A binder for this site on large ribosomal subunit protein mL62, from tapeworms (Eucestoda), has to cover a largely helical surface on which nonpolar side chains lie among acidic and basic ones. Covering the former can shut the latter off from water, at a cost unless they find polar partners. All structures described here, and all gains, losses and neutral effects, are computational estimates rather than measurements.

The target sequence, possibly one domain of the protein, is: EIEISYSNSSGPGGQHVNKAKTKVEIRFHVASASWIPDLLKPVILEKEANRISKDGFLIMQSDKTRQQLLNQADCLERLRRMVRTYLAQINKPEPPADTVERHQKA

The starting design, a 65-residue minibinder with two helices, is: QSEEEAEKLLSMMRRIEGSGELERKYEEVMKTGEEMDENDDDDDEELNRKAQEVIDEYYELLGLR

A model of the two together, with the target as the first chain:
Amino acid sequence: EIEISYSNSSGPGGQHVNKAKTKVEIRFHVASASWIPDLLKPVILEKEANRISKDGFLIMQSDKTRQQLLNQADCLERLRRMVRTYLAQINKPEPPADTVERHQKA
Amino acid sequence: QSEEEAEKLLSMMRRIEGSGELERKYEEVMKTGEEMDENDDDDDEELNRKAQEVIDEYYELLGLR
């Protein structure tokens, strides 16, 4: 369901650049992902369009640390936060829009 | 089909609502890892074990396992 790949940290870091493959990328096809509820899919496709390839894959990357496993965890935490945010948007918004009730059953 | 999808949505909402403990575990391992990076420390078997545990919990939370 989710593809994981590893690469070197990007950038023109000429000093003490870590040679190990520590950058983590996860990717998944949004429309066909069985783990994503159907109601959530169009929200993700609209709101994350900049991060979705033309083949429909959402891509998340992390090189936050020099530890591969921690960067993988970072990608998954960002995915959790994305899901949480968009699940809250499926609830009917309350006026005014800048005051969203986040503790409502969401 | 629509009832099955409603259950999937509600189940995910419940898991996400209860994910505060996982978020705290995530923050703890990330803090340790950032401290190790600052000190140029290398491998920490306990940190790797905790990180893998957090990863496994995220997979279950998201419905990937």
């Amino acid at each position: 369901e989710i593809e994981i790949s590893y690469s070197n940290s990007s950038g023109p870091g000429g000093q003490h650049v870590n040679k190990a493959k520590t950058k983590v990328e996860i990717r998944f096809h949004v429309a066909s992902a069985s783990w994503i509820p159907d109601l959530l899919k169009p929200v993700i496709l609209e709101k994350e369009a900049n991060r979705i390839s033309k083949d429909g894959f959402l891509i998340m990357q992390s090189d936050k640390t020099r530890q591969q496993l921690l960067n993988q965890a970072d990608c998954l935490e960002r995915l959790r936060r994305m899901v949480r945010t968009y699940l809250a948007q499926i609830n009917k918004p309350e006026p005014p829009a800048d005051t969203v009730e986040r503790h409502q059953k969401a | 089909q629509s009832e099955e999808e409603a259950e999937k949505l509600l189940s995910m909402m419940r898991r996400i609502e209860g994910s505060g403990e996982l978020e705290r575990k995530y923050e703890e391992v990330m803090k340790t890892g950032e401290e190790m990076d600052e000190n140029d420390d290398d491998d920490d078997e306990e940190l790797n074990r905790k990180a893998q545990e957090v990863i496994d919990e995220y997979y279950e939370l998201l419905g990937l396992r």

The first variant is E5Q/D43A/Y58L. In helix 1, E5 hydrogen-bonds to the backbone of target D38, close to its like charge. In helix 2, D43 has no steady contact, while Y58 lies against target L76, E77 and R80 and hydrogen-bonds to E77. This binder is predicted to outbind the starting design, and all three swaps are carried forward.

Q5 keeps the backbone bond without the repulsion, L58 keeps the packing without the hydrogen bond, and A43 makes no contact. Binder E38 replaces D37 as the partner of target R66, and L47 reaches target L70. Charge relief plausibly helps, but no swap is isolated.

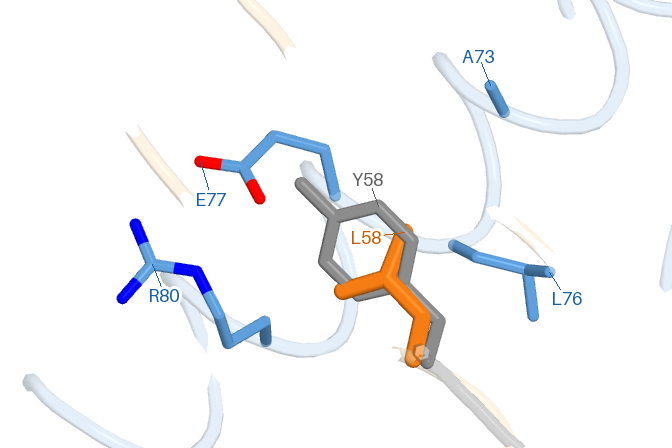
Y58L beside target A73, L76, E77 and R80, with the old side chain gray, the new one orange and target residues blue. Only one of the repeated predictions is pictured each time, with dashes for its possible hydrogen bonds; some don't hold up in repeat predictions, and the text doesn't count them.

In I16A/L47M, the outgoing I16 of helix 1 rests on target V83, R84 and L87, and L47 of helix 2 on target L70. Predicted binding is weakened relative to the best design so far. M47 keeps L70 and adds target Q67, but A16 has no steady contact, and the backbone hydrogen bonds from binder Q5 and K8 rearrange or disappear. Alanine is probably too short to cover this nonpolar patch.

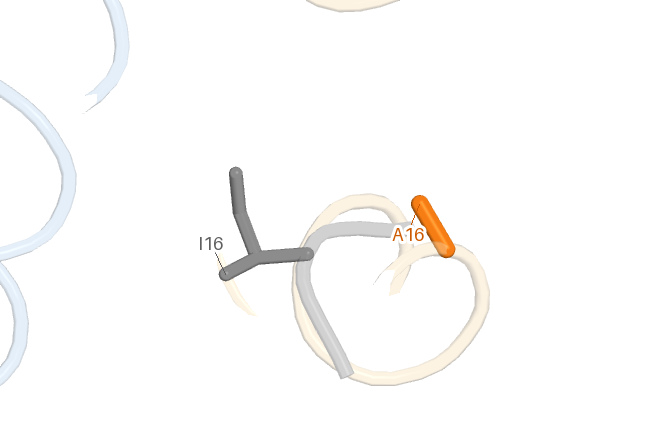
I16A, with the old binder laid onto the new pose and no target residue close enough to be drawn.

I55R/L64A replaces I55, which sits in helix 2 against target L69, Q72, A73 and L76, and L64, which meets target I2 and W35 from the binder's tail. Carrying these swaps, the binder is expected to attach less firmly. R55 hydrogen-bonds to Q72 and still touches L76 but loses L69 and A73, while A64 retains both partners. The new bond may be poor compensation for placing a charge on a mostly nonpolar surface.

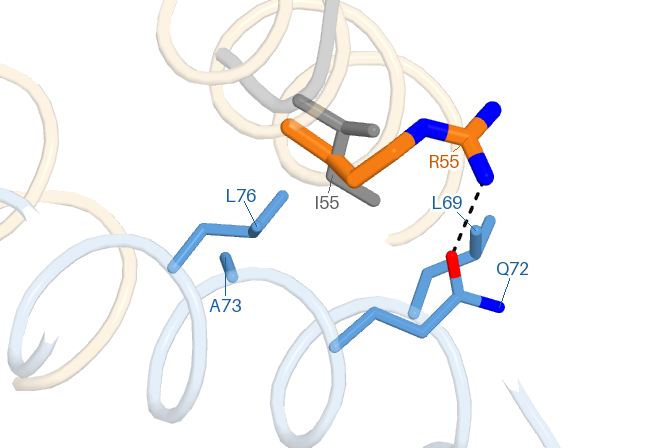
I55R with target L69, Q72, A73 and L76.

The next variant, M13Q/L62F, alters M13 in helix 1, in contact with target L87 and N91, and L62 in helix 2, in contact with target W35 and L79. The prediction is essentially no change from the best design so far, and neither swap is kept. Q13 only grazes its partners, whereas F62 extends to target L76 and R80. Both swaps may be tolerated, or a loss and a gain may cancel.

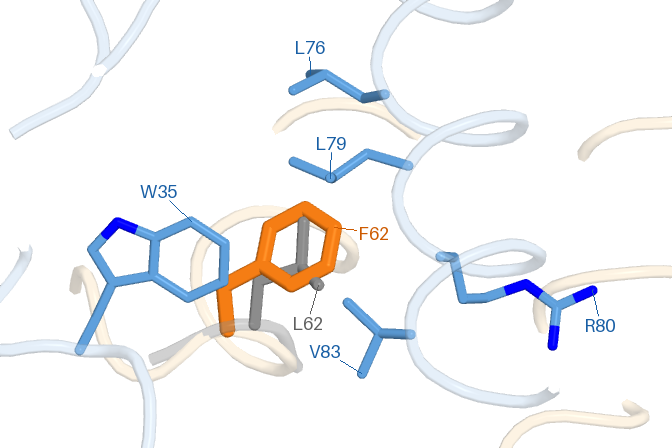
L62F among target W35, L76, L79, R80 and V83.

Q52R/G63R changes two residues with marginal contacts: Q52 in helix 2, near target L69, and G63 in the tail, near target W35. The computed effect on binding is positive, and this becomes the best design so far. R52 now lies against L69, R63 still only brushes W35, and binder E23 gains a salt bridge to target R84. The long arginine stem may help cover L69, and added positive charge may suit this acidic binder, though the two contributions cannot be separated.

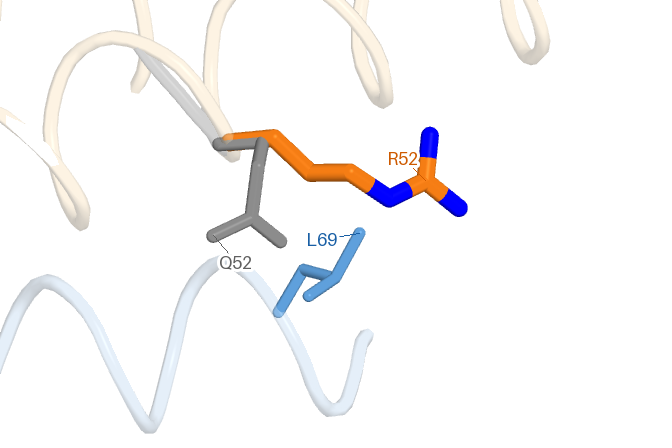
Q52R beside target L69.

M12R/I55A involves both helices. M12 nestles among target W35, P37, V83 and L87, and I55 spans target L69, Q72, A73 and L76. In models of the complex, this variant binds far less favorably than the best design so far. R12 retains only W35 and A55 only A73, and binder Q5 and K8 lose their hydrogen bonds to the target backbone. A charge in one nonpolar patch and a very short side chain in another are both plausible causes.

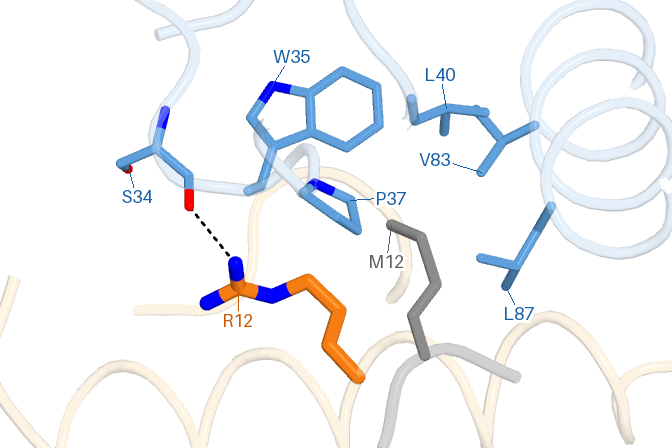
M12R with target S34, W35, P37, L40, V83 and L87.

D37E/I55V lengthens D37, a loop residue now without a steady contact, and shortens I55 on the target patch running from L69 to L76. This binder is predicted to underperform the best design so far. E37 finds no partner and V55 keeps all of isoleucine's, although binder N48 slips off target L69. The contacts explain little, but the smaller valine may fill the space less snugly.

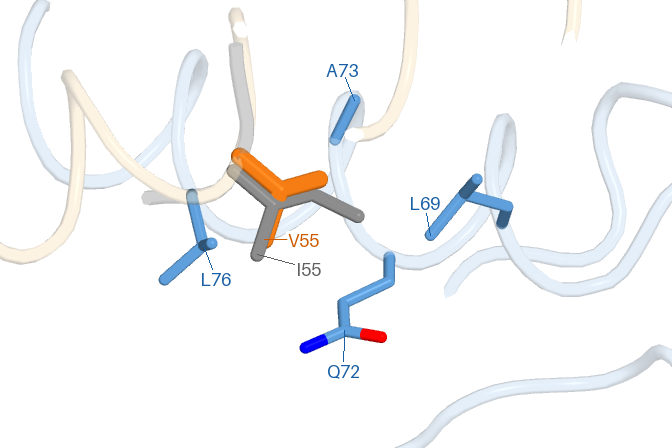
I55V against target L69, Q72, A73 and L76.

In E38R/L64F, the original loop residue E38 forms a salt bridge with target R66, and L64 touches target I2 and W35. Modelled binding is weaker than for the best design so far. R38 has no steady contact, and binder D37 takes over the bridge to R66. F64 adds target L76 and L79. Placing a positive charge near R66 may be costly, or the ring may fit poorly despite its wider reach.

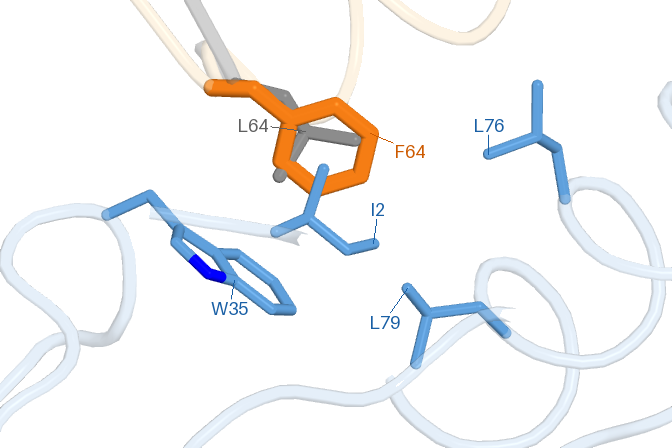
L64F with target I2, W35, L76 and L79.

L62F/R63Q swaps neighbors at the end of helix 2, where L62 now rests on target L79 and R80, and R63 skims target W35. With this pair, the binder is expected to attach much less firmly. F62 keeps both contacts and adds W35, while Q63 has no steady partner. Because L62F appeared earlier in a neutral variant, suspicion falls on the loss of R63. The surrounding sequence differs, however, and the contacts do not explain so large a drop.

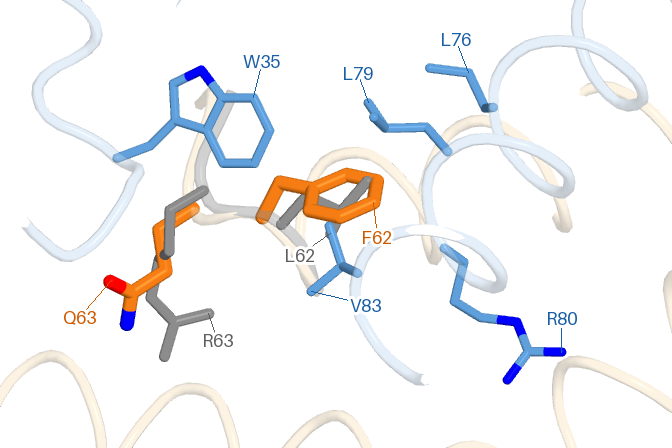
L62F/R63Q near target W35, L76, L79, R80 and V83.

M30A/A51E replaces M30 of helix 1, which lies on target K64 and L70, and A51 of helix 2, which faces target L69. The computed result is a large regression from the best design so far. No reliable bound arrangement emerges, so new contacts cannot be assigned. Shortening M30 could uncover L70, and E51 could press a carboxylate against a leucine.

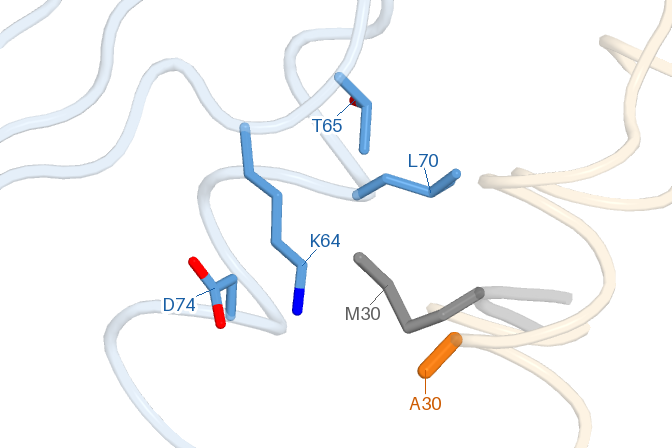
M30A near target K64, T65, L70 and D74, with the variant laid onto the earlier design's pose.

I16L/E27Y/R63I alters I16, set against target V83, R84 and L87; E27, a helix 1 residue now salt-bridged to target R81; and R63, at the edge of target W35. The predicted effect on binding is strongly negative. L16 loses L87 and Y27 hardly reaches R81, although I63 settles on target I2 and W35. The bridge from binder E23 to target R84 also disappears, as do contacts from binder R52 and Y59. Lost charge pairing and the altered branching at position 16 may both contribute.

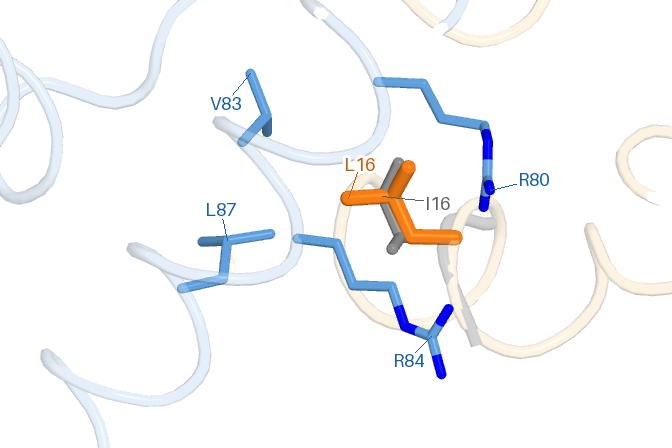
I16L with target R80, V83, R84 and L87.

N48M/R52Q/R63N changes N48 and R52, both in helix 2 against target L69, along with R63 near target W35. In the modelled complex, this variant binds less favorably than the best design so far. M48 adds target Q67, while Q52 and N63 preserve the existing contacts. Binder E38 loses its bridge to target R66, but D37 returns to that residue and E34 pairs with target K64. The outcome is consistent with the arginines being useful, although the contacts give no clear reason.

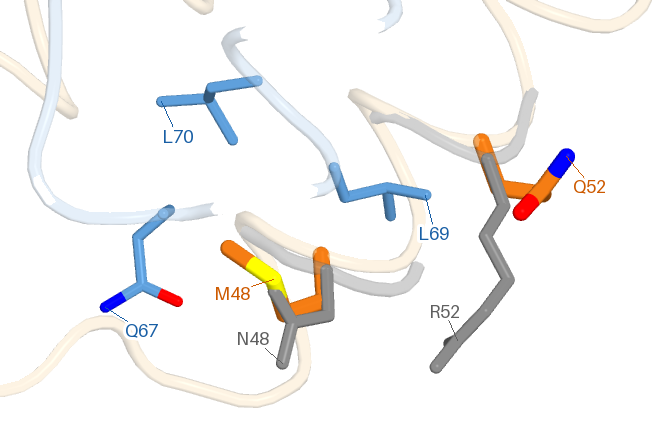
N48M/R52Q beside target Q67, L69 and L70.

In Y26E/E38H/L62S, the outgoing Y26 of helix 1 covers target A73, D74 and E77 and hydrogen-bonds to D74. E38 pairs with target R66, and L62 touches target L79 and R80. This binder is predicted to fall far short of the best design so far, and its position on the target is uncertain. Glutamate at 26 would face like charges, H38 would give up the acid that pairs with R66, and S62 would offer little nonpolar surface. Any of these could matter.

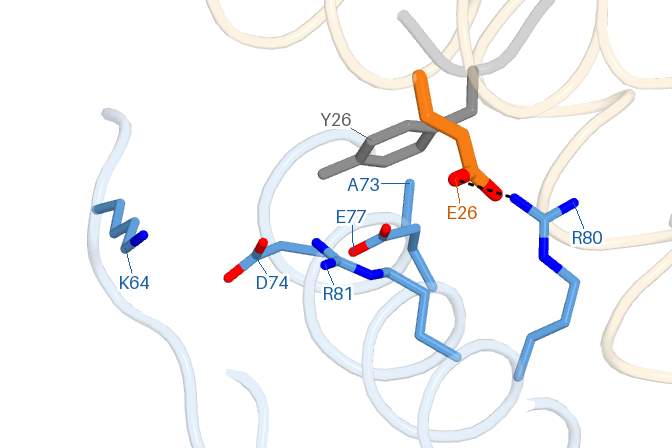
Y26E with target K64, A73, D74, E77, R80 and R81.

I16S/E27S puts serine in place of both I16, on target V83, R84 and L87, and E27, the partner of target R81. Predicted binding is greatly weakened relative to the best design so far. S16 touches R84 and makes a hydrogen bond involving the backbone with target R80, but leaves V83 and L87. S27 has no steady contact, and binder S19 loses its bond to R80. Serine probably supplies neither the bulk nor the charge that this stretch favors.

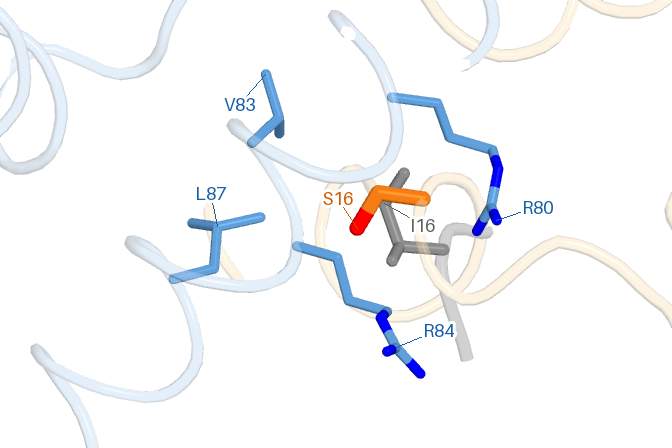
I16S with target R80, V83, R84 and L87.

L9F/Y26R exchanges L9, which contacts target P37 and L39 from helix 1, and Y26, which lies over target A73, D74 and E77. Carrying both swaps, the binder is expected to attach far less firmly, and the model cannot place it dependably. Arginine might seem a match for the nearby acids, but it lacks tyrosine's aromatic ring and could approach target K64 or R81. Crowding by F9 is another possibility.

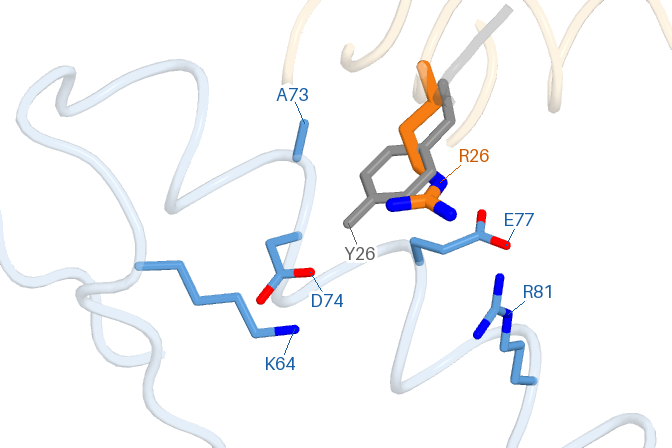
Y26R with target K64, A73, D74, E77 and R81.

Q1L/Y26H combines a swap at the binder's N-terminus, where Q1 has no steady contact, with another at Y26, the hydrogen-bond partner of target D74. The prediction is a regression from the best design so far. L1 stays clear of the target. H26 keeps target A73 and E77 but loses D74, which binder M30 now touches. The lost bond is a likely cause, and the milder drop than in the variants with E26 or R26 suggests that a ring preserves part of the fit.

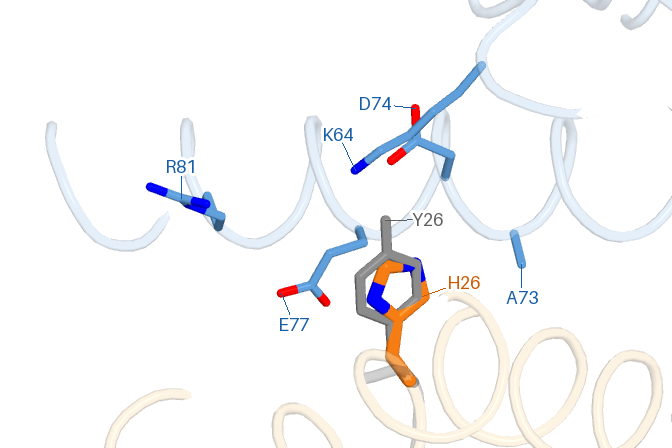
Y26H with target K64, A73, D74, E77 and R81.

L47W/L58I changes two leucines in helix 2: L47, on target L70, and L58, on target L76, E77 and R80. The computed effect on binding is large and negative. W47 has no steady contact, and I58 loses R80. Binder V29 also leaves target L70, and the bridge between binder E38 and target R66 breaks. Both swaps are hydrophobic, so shape is the likelier problem: tryptophan may be too large, and isoleucine may branch too near the backbone.

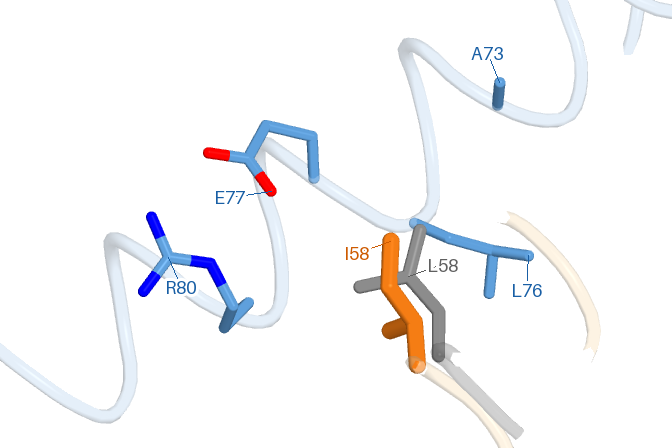
L58I with target A73, L76, E77 and R80.

The best design overall carries E5Q/D43A/Q52R/Y58L/G63R. It is predicted to bind far better than the starting design, through a confidently modelled interface.

Its sequence is: QSEEQAEKLLSMMRRIEGSGELERKYEEVMKTGEEMDENDDDADEELNRKAREVIDELYELLRLR

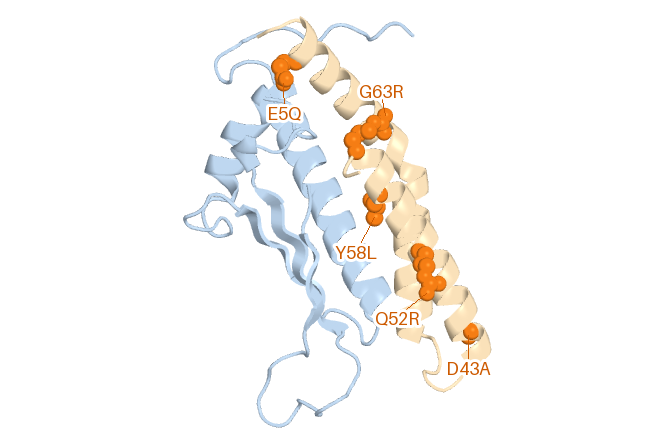
The whole final complex, with the target pale blue, the binder pale orange and the side chains that differ from the start as orange spheres.

For this target, the predictions favor a well-fitted nonpolar core, although every preference is inferred from combined swaps. Binder M12 and I16 cover the target surface formed by W35, P37, V83 and L87. Binder I55 and L58 cover the stretch from target L69 to R80, with M30, L47 and A51 beside target L69 and L70, and L62 and L64 toward target L79 and W35. Methionine and branched aliphatic side chains suit most of these positions, with alanine at 51 and tyrosine at 26, where it both packs and hydrogen-bonds to target D74.

Around that core, the predictions favor binder acids at 23, 27 and 38, facing target R80, R81, R84 and R66, and a neutral residue at 5 beside target D38. Arginines at 52 and 63 are also favored, for less certain reasons. They disfavor charges at 12, 26, 51 and 55, smaller side chains at 16 and 55, and removal of the acids that meet the target's arginines. Extra bulk or added contacts alone do not reliably improve predicted binding.